Biochemist: The target is cofilin, with the sequence: MSRSGVAVADESMKAFNDLKLGKKYKFVLYGLNDSKTEIIVKETSDAQDYDAFLEKLPEDDCLYAVYDFEYEIGGNEGKRSKIIFYTWSPDTAPVRAKMVYASSKDALRRALNGVSTDIQGTDFSEVAYESVLDRVSKGAGSH

The starting minibinder is: GAAELRRKRRLYRRIFGLFEEFVERFDENEREASRLFNEFLRVEANGLDEAELRRVRDRLRALMQ

Structure prediction before any mutation:
């Protein structure tokens, strides 16, 4: 079962466009519904602090997320913004959940136009602000 | 090229199937299998290096003994 047949809910696409085009949200959290048939919005937020986003990542379960990541290059060159896609699969999440989220990722990721960077997070150090900043400021680090 | 990528993807899917077999035979929260699955996810995220895929496969097979 290397690829699931999950659908992407209309609300999931609307939330992404509200983040990307409408600038309504700073981040959106996604997950599977209870029957594992559809990727749905779990939460949206306009909280500007990156730590607010990190606090939403469960230590024992999986999520996907998108974040409108603002940063500066060179201090005085003004701000840059990139949309980051996260797959969150922490060590203490159940293996069955990790497997379902891994096989469902492409359904969501292919639907999200305008994502510049993909991050596979298995612990908080991989998704920490400085780690993400390093990835986006080096250009091709998204793979 | 495309043929090489398809071959690596087939190997990836085969290993994913081994993880599915492992979970059916053992507790899904088994710590070693869970860590190895995260390594497997990182191999995919970093370009499906064939040597790394084979290392994951061999380690998983050892756990299944």
């Amino acid at each position: 079962m290397s690829r699931s047949g999950v659908a992407v809910a209309d609300e999931s696409m609307k939330a992404f466009n509200d983040l990307k085009l409408g600038k309504k949200y700073k981040f959106v959290l996604y997950g599977l519904n209870d029957s594992k048939t559809e990727i749905i919005v779990k939460e949206t937020s306009d909280a500007q602090d990156y730590d607010a986003f990190l606090e939403k990542l469960p230590e024992d379960d999986c999520l996907y997320a998108v974040y409108d990541f603002e940063y500066e290059i060179g201090g005085n060159e003004g701000k840059r913004s990139k949309i980051i896609f996260y797959t969150w699969s922490p060590d203490t999440a159940p293996v069955r959940a990790k497997m379902v989220y891994a096989s469902s990722k492409d359904a969501l990721r292919r639907a999200l136009n305008g994502v510049s960077t993909d991050i596979q997070g298995t612990d908080f150090s991989e998704v920490a602000y400085e780690s993400v900043l390093d990835r986006v400021s080096k250009g091709a680090g998204s793979h | 090229g495309a043929a090489e990528l398809r071959r690596k993807r087939r190997l990836y899917r085969r290993i994913f199937g081994l993880f599915e077999e492992f979970v059916e035979r053992f507790d899904e929260n088994e710590r070693e299998a869970s860590r190895l699955f995260n390594e497997f996810l990182r191999v995919e995220a970093n370009g499906l290096d064939e040597a790394e895929l084979r290392r994951v496969r061999d380690r998983l097979r050892a756990l299944m003994q």

Structural biologist: However plausible they seem, all the structures and binding effects here are computed predictions, not measurements.

Biochemist: The first step changes the binder's asparagine 29 and phenylalanine 37 to tryptophan. How would you characterise the impact on the bound state?

Structural biologist: It is predicted to be greatly destabilised, with no reliable placement of the binder. Its loop residue Asn29 has no steady target contact, whereas Phe37, on helix 2, rests against cofilin's Lys98, Met99 and Ala102. Tryptophan may be too bulky there, though neither substitution is tested alone.

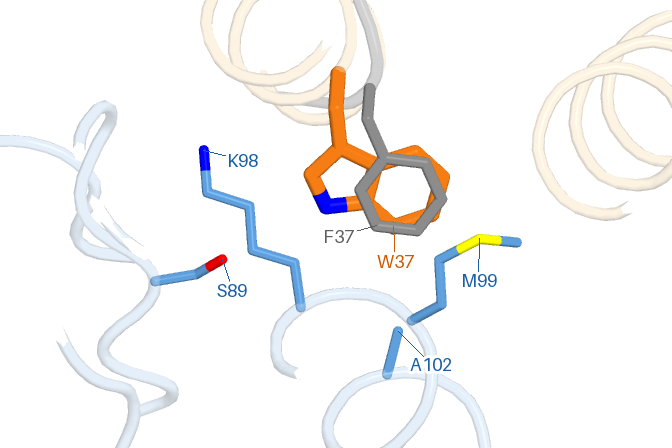
Phenylalanine 37 (gray) to tryptophan (orange), with target Lys98, Met99 and Ala102 in blue. Throughout, dashed lines are the polar contacts of just the one model drawn; the discussion ignores those that don't recur across predictions.

Biochemist: Will the target be bound less tightly after changing phenylalanine 16 to methionine and valine 23 to phenylalanine?

Structural biologist: Yes, far less tightly in the prediction, which finds no convincing complex. On binder helix 1, Phe16 contacts cofilin's Met1, Ser2 and Met99, while Val23 meets its Val95 and Arg96. Reshaping both probably spoils a close hydrophobic fit.

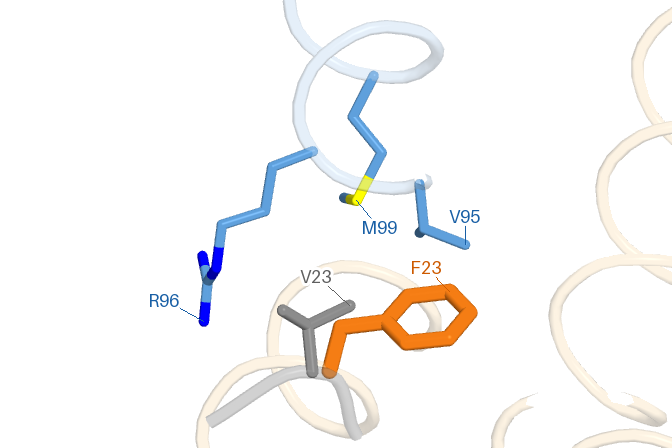
Valine 23 to phenylalanine, beside target Val95, Arg96 and Met99.

Biochemist: What happens to affinity on changing arginine 35 to tyrosine?

Structural biologist: Predicted affinity holds about steady, so the starting design remains our baseline. The helix 2 arginine only grazes cofilin's Asp91. Tyrosine lies against it more fully, but that apparently adds little.

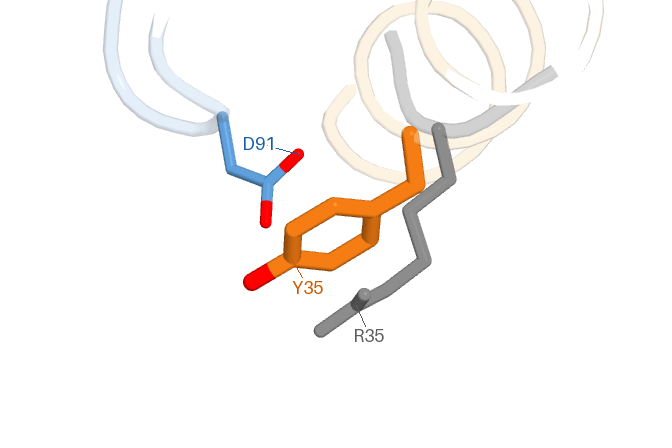
Arginine 35 to tyrosine, beside target Asp91.

Biochemist: Does changing arginine 13 to serine favour binding or disfavour it?

Structural biologist: Neither, the prediction suggests, and the baseline stays. From helix 1, arginine leans on cofilin's Ser2, whereas serine just brushes its Met1. The long side chain seems dispensable.

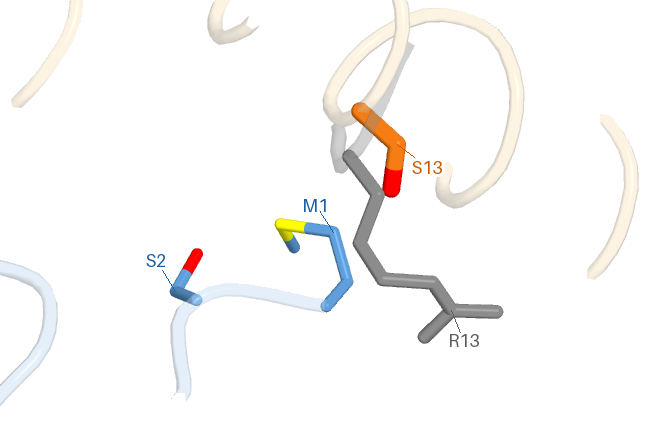
Arginine 13 to serine, near target Met1 and Ser2.

Biochemist: How does changing phenylalanine 19 to threonine affect the bound state?

Structural biologist: The modelled state is destabilised, so phenylalanine stays. This helix 1 ring hardly reaches cofilin's Met99, while threonine packs against it. Binder Tyr12 and Ala45 also gain contacts with target Met1 and Gln120, respectively. These contacts don't explain the loss.

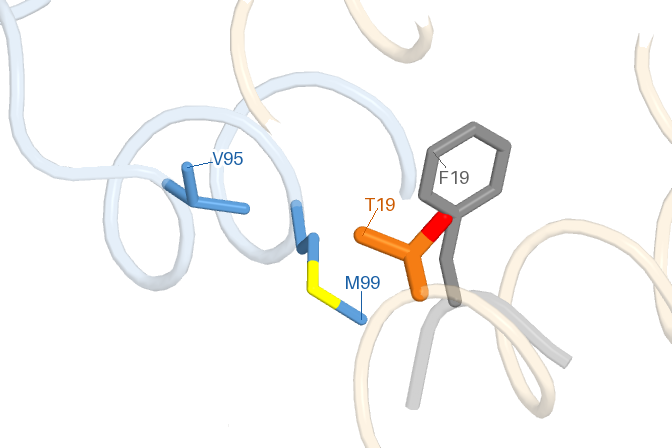
Phenylalanine 19 to threonine, near target Val95 and Met99.

Biochemist: Is cofilin held less tightly after changing phenylalanine 16 to glutamate, serine 34 to aspartate and asparagine 38 to serine?

Structural biologist: Yes, predicted binding is much weaker, with no dependable pose. In the baseline, Ser34 and Asn38 on helix 2 both hydrogen-bond to cofilin's Asp91 and Lys98. The new aspartate might repel that Asp91, serine might fall short, and glutamate puts charge where Phe16 meets two target methionines. Any of these could contribute.

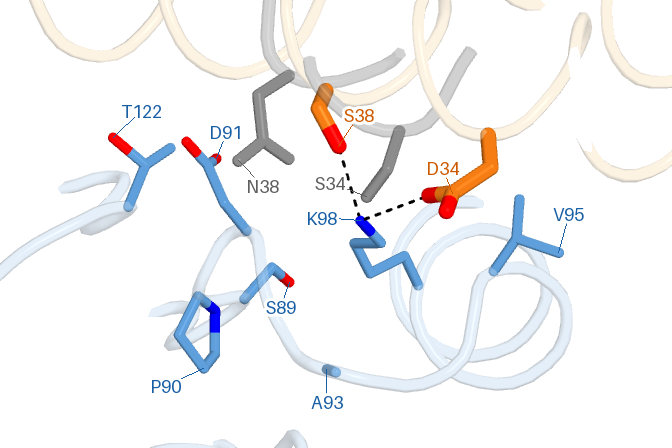
Serine 34 to aspartate and asparagine 38 to serine, near target Ser89, Asp91, Lys98 and Thr122.

Biochemist: Where does affinity go with glutamate 24 to tryptophan, serine 34 to tryptophan and arginine 42 to aspartate?

Structural biologist: Computed affinity falls sharply, and no trustworthy complex emerges. The substitutions remove side chains that form a salt bridge to cofilin's Arg96 and hydrogen bonds to its Lys98 and Thr122. Lost polar pairing and crowding at binder position 34 are both plausible causes.

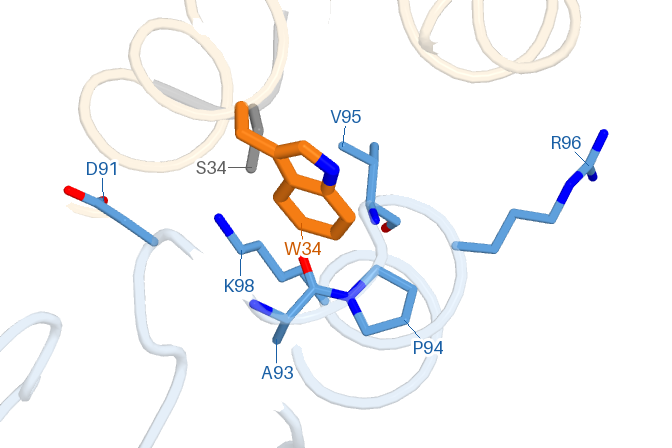
Serine 34 to tryptophan, overlaid on the baseline pose near target Asp91, Val95 and Lys98.

Biochemist: Is binding favoured or disfavoured by glutamate 20 to methionine, valine 23 to leucine and asparagine 29 to aspartate?

Structural biologist: Disfavoured, by prediction. On helix 1, methionine still touches cofilin's Met1 and Met99 but lacks glutamate's hydrogen bond to the Met1 backbone. Leucine adds contact with that Met99, and aspartate stays off the interface. Binder Glu24 also loses its salt bridge to target Arg96, so the polar losses may outweigh the extra packing.

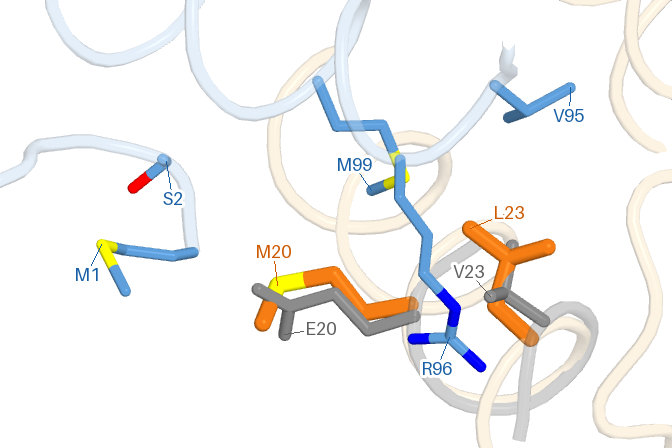
Valine 23 to leucine and glutamate 20 to methionine, near target Met1, Val95, Arg96 and Met99.

Biochemist: What is the impact on the bound state of arginine 13 to glutamate, phenylalanine 19 to leucine and leucine 41 to alanine?

Structural biologist: It is destabilised in the model. Binder Glu13 and Asp27 gain salt bridges to cofilin's Arg3 and Arg96, respectively, and position 19 still only skims its Met99. But Ala41, on helix 2, nearly loses touch with target Gln120, and binder Ser34 and Asn38 each shed a hydrogen bond. A loosened helix 2 may be responsible.

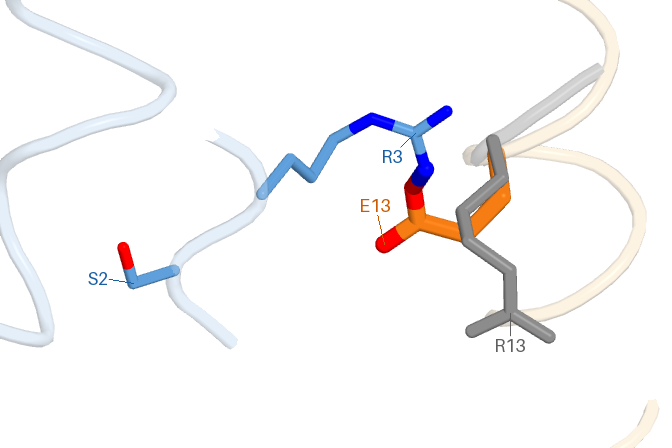
Arginine 13 to glutamate, beside target Ser2 and Arg3.

Biochemist: Will the target be bound less tightly after changing glutamate 20 to proline?

Structural biologist: Yes, less tightly, as computed. Proline keeps contact with cofilin's Met99 but gives up both packing and hydrogen bonding with its Met1. The backbone hydrogen bond linking binder Val23 to target Arg96 goes too. Lacking an amide hydrogen, proline may also distort helix 1.

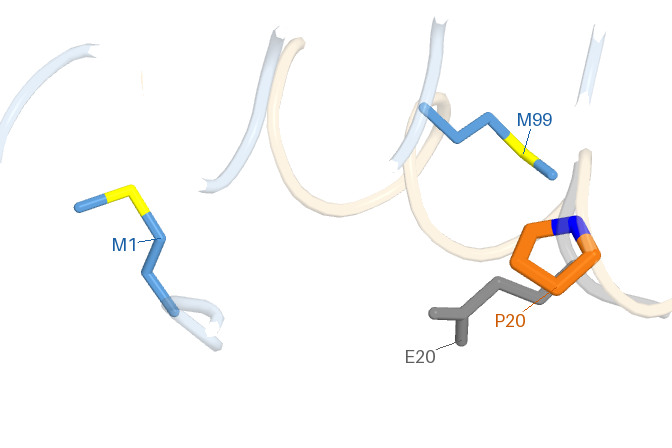
Glutamate 20 to proline, beside target Met1 and Met99.

Biochemist: What becomes of affinity with arginine 13 to methionine, valine 23 to glycine and phenylalanine 37 to glutamate?

Structural biologist: It is predicted to drop steeply, leaving the binder's position unresolved. Glycine removes the side chain facing cofilin's Val95 and Arg96, and glutamate brings charge toward its Met99 and Ala102. Both helices probably lose hydrophobic support.

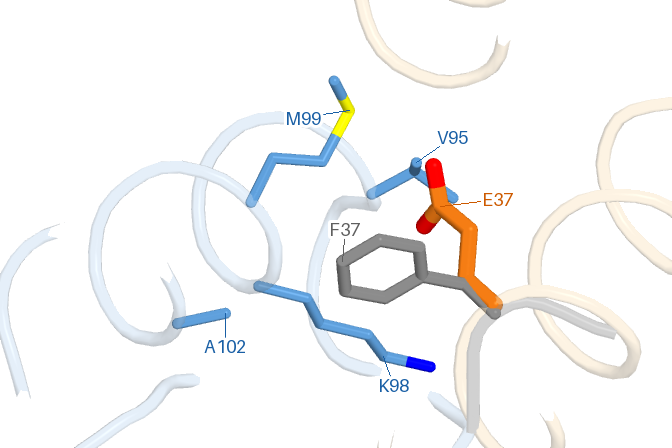
Phenylalanine 37 to glutamate, overlaid on the baseline pose near target Val95, Lys98, Met99 and Ala102.

Biochemist: Do glutamate 24 to methionine and phenylalanine 37 to tryptophan favour binding or disfavour it?

Structural biologist: They strongly disfavour it in the model, which settles on no credible arrangement. Methionine cannot keep the salt bridge to cofilin's Arg96. Both variants with Trp37 fare badly, suggesting limited room against the target helix, although each carries another substitution.

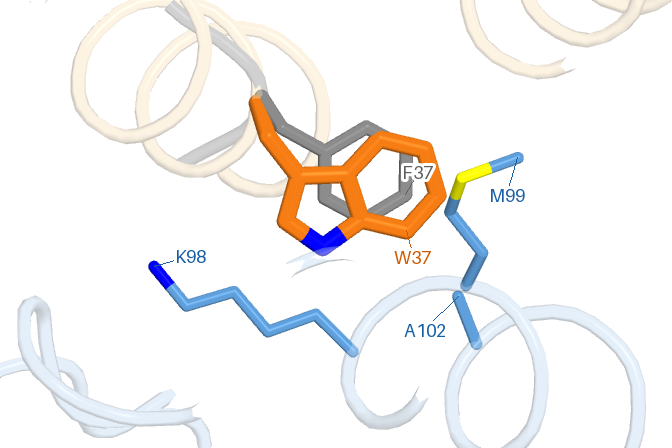
Phenylalanine 37 to tryptophan, overlaid on the baseline pose near target Lys98, Met99 and Ala102.

Biochemist: How does the bound state respond to asparagine 29 to aspartate, serine 34 to glutamine and phenylalanine 37 to isoleucine?

Structural biologist: It is predicted to be destabilised, so the baseline is still the starting design. Aspartate makes no steady contact. Glutamine keeps a hydrogen bond to cofilin's Lys98 but not its Asp91, and isoleucine trades target Met99 and Ala102 for Val95. Binder Val23 and Asn38 also lose hydrogen bonds, so a thinner polar network may matter.

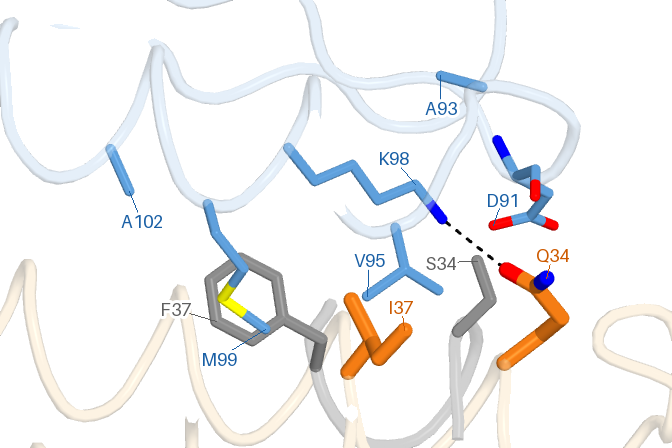
Serine 34 to glutamine and phenylalanine 37 to isoleucine, near target Asp91, Val95, Lys98 and Met99.

Biochemist: Is cofilin bound less tightly after changing leucine 5 to methionine and arginine 13 to aspartate?

Structural biologist: No, more tightly by prediction, and both helix 1 substitutions enter the baseline. Position 5 has no steady target contact either way. Aspartate replaces arginine's packing against cofilin's Ser2 with a hydrogen bond to its Met1 backbone. Binder Phe37 also reaches target Val95, while binder Glu24 loses its salt bridge. The new hydrogen bond may help, but its effect isn't isolated.

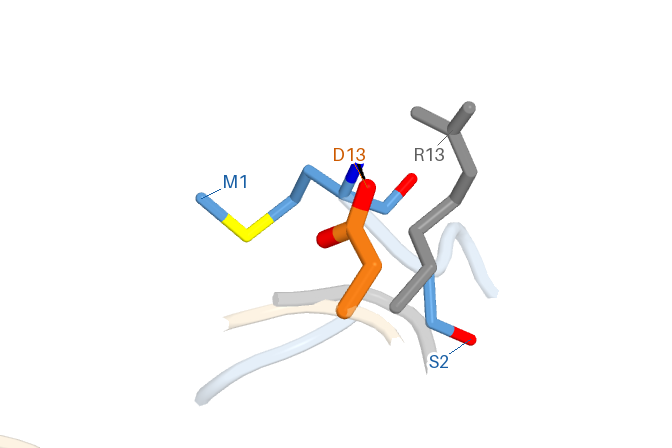
Arginine 13 to aspartate, beside target Met1 and Ser2.

Biochemist: What happens to affinity with phenylalanine 40 to isoleucine, asparagine 46 to arginine and glutamate 52 to alanine?

Structural biologist: Predicted affinity rises, and all three are carried forward. None of the old residues steadily touches cofilin, but Arg46, on helix 2, now forms a salt bridge with target Glu126. Ile40 on that helix and Ala52 on helix 3 stay off the interface. The charge pair may outweigh packing lost by binder Phe16 and Val23, though the other substitutions could contribute.

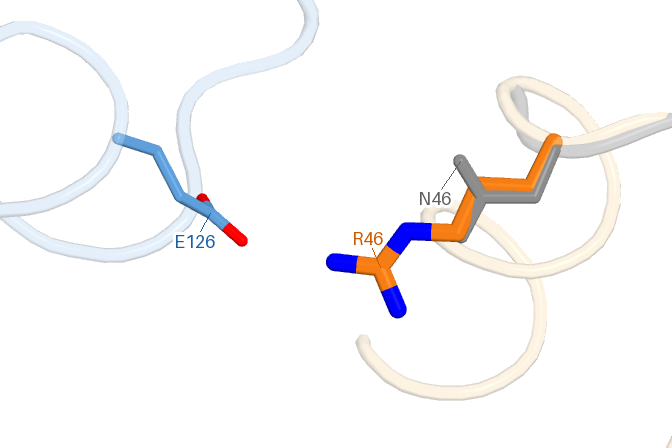
Asparagine 46 to arginine, beside target Glu126.

Biochemist: Does changing asparagine 38 to glutamate help binding or hinder it?

Structural biologist: It hinders predicted binding severely, giving no reliable complex, so asparagine stays. That residue hydrogen-bonds to cofilin's Asp91, Lys98 and Ser89 backbone. An amide both donates and accepts hydrogen bonds, whereas the longer glutamate only accepts and probably repels the target's Asp91.

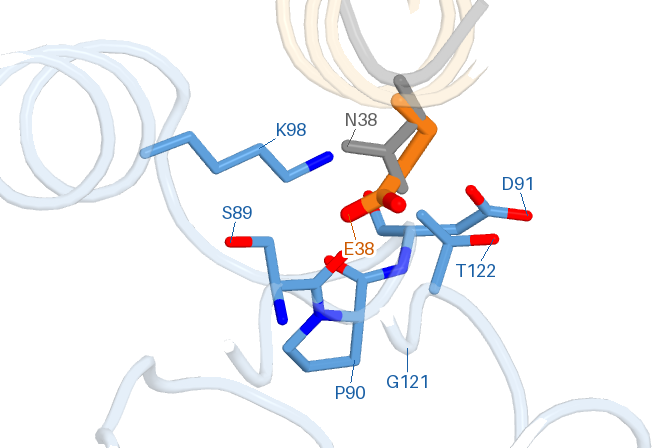
Asparagine 38 to glutamate, overlaid on the baseline pose near target Ser89, Asp91, Lys98 and Thr122.

Biochemist: How would you characterise the bound state after phenylalanine 37 to isoleucine alone?

Structural biologist: Greatly stabilised in the prediction, making this the new baseline. Isoleucine keeps contact with cofilin's Val95, Lys98 and Met99 but leaves its Ala102, and the pose shifts. Binder Phe16 exchanges target Met99 for Met1 and Ala102, binder Asp13 bonds backbone to backbone with that Met1, and binder Val23 releases target Arg96. The smaller side chain may let the helices settle better. Its earlier poor showing could reflect the accompanying substitutions or the different baseline.

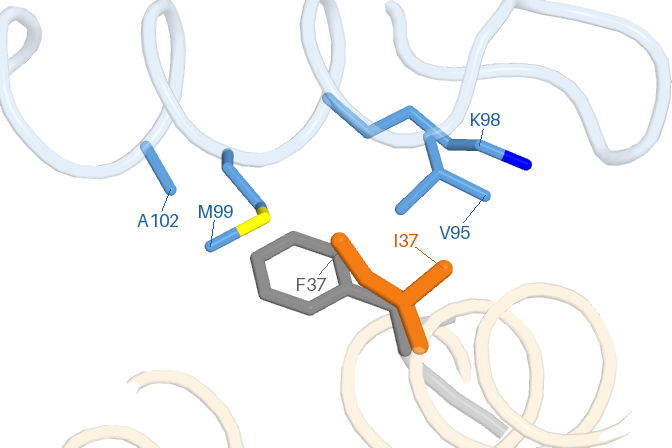
Phenylalanine 37 to isoleucine, beside target Val95, Lys98, Met99 and Ala102.

Biochemist: Will the target be held less tightly after changing glutamate 20 to aspartate and arginine 42 to glutamine?

Structural biologist: Yes, far less tightly as modelled, with no convincing pose, so neither is kept. In this baseline, Glu20 hydrogen-bonds to cofilin's Ser2 and lies against its Met1 and Met99, while Arg42 forms a salt bridge with its Asp91. Aspartate may be too short, and glutamine lacks the charge, but their effects can't be separated.

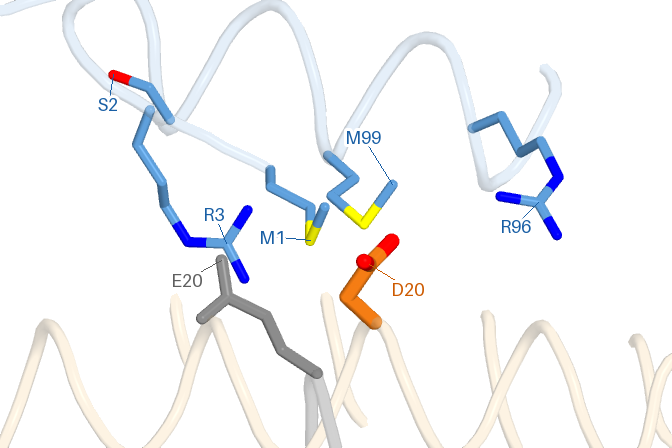
Glutamate 20 to aspartate, near target Met1, Ser2 and Met99.

Biochemist: Which design comes out best overall?

Structural biologist: The one combining leucine 5 to methionine, arginine 13 to aspartate, phenylalanines 37 and 40 to isoleucine, asparagine 46 to arginine and glutamate 52 to alanine. Its interface is confidently modelled, and it is predicted to bind far better than the start.

Its sequence is: GAAEMRRKRRLYDRIFGLFEEFVERFDENEREASRLINEILRVEARGLDEAALRRVRDRLRALMQ

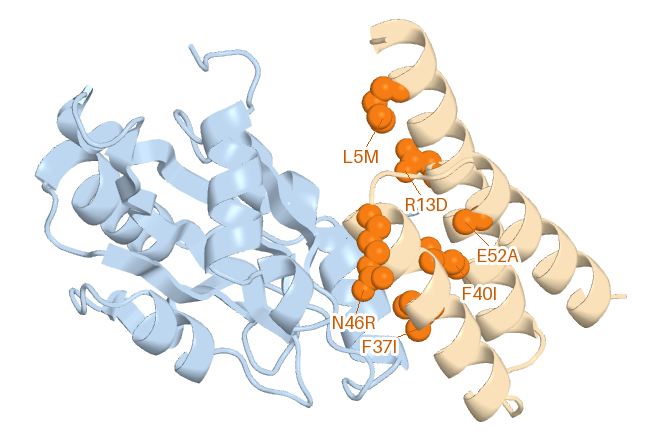
The whole final complex, with cofilin pale blue, the binder pale orange and side chains that differ from the start as orange spheres.

Biochemist: So what does this target want from a binder?

Structural biologist: The predictions favour a hydrophobic centre, with binder Phe16, Phe19, Val23, Ile37 and Leu41 covering the cofilin helix that bears Val95, Lys98, Met99 and Ala102. At position 37, compact isoleucine does best, at least with the final neighbours.

Around that centre, they favour matched polar groups. Binder Asp13 and Glu20 hold the target's first two residues, and the binder's Asn38 hydrogen-bonds to target Asp91 and Lys98. Salt bridges join binder Arg42 to target Asp91, binder Glu44 to target Lys105, and binder Arg46 to target Asp123 and Glu126.

In the binder, the predictions argue directly against threonine at 19, proline at 20 and glutamate at 38. Less certainly, because the substitutions come in combinations, they discourage tryptophan or charge at 37, replacing Phe16, Val23 or the small Ser34, and shortening Glu20, Leu41 or Arg42.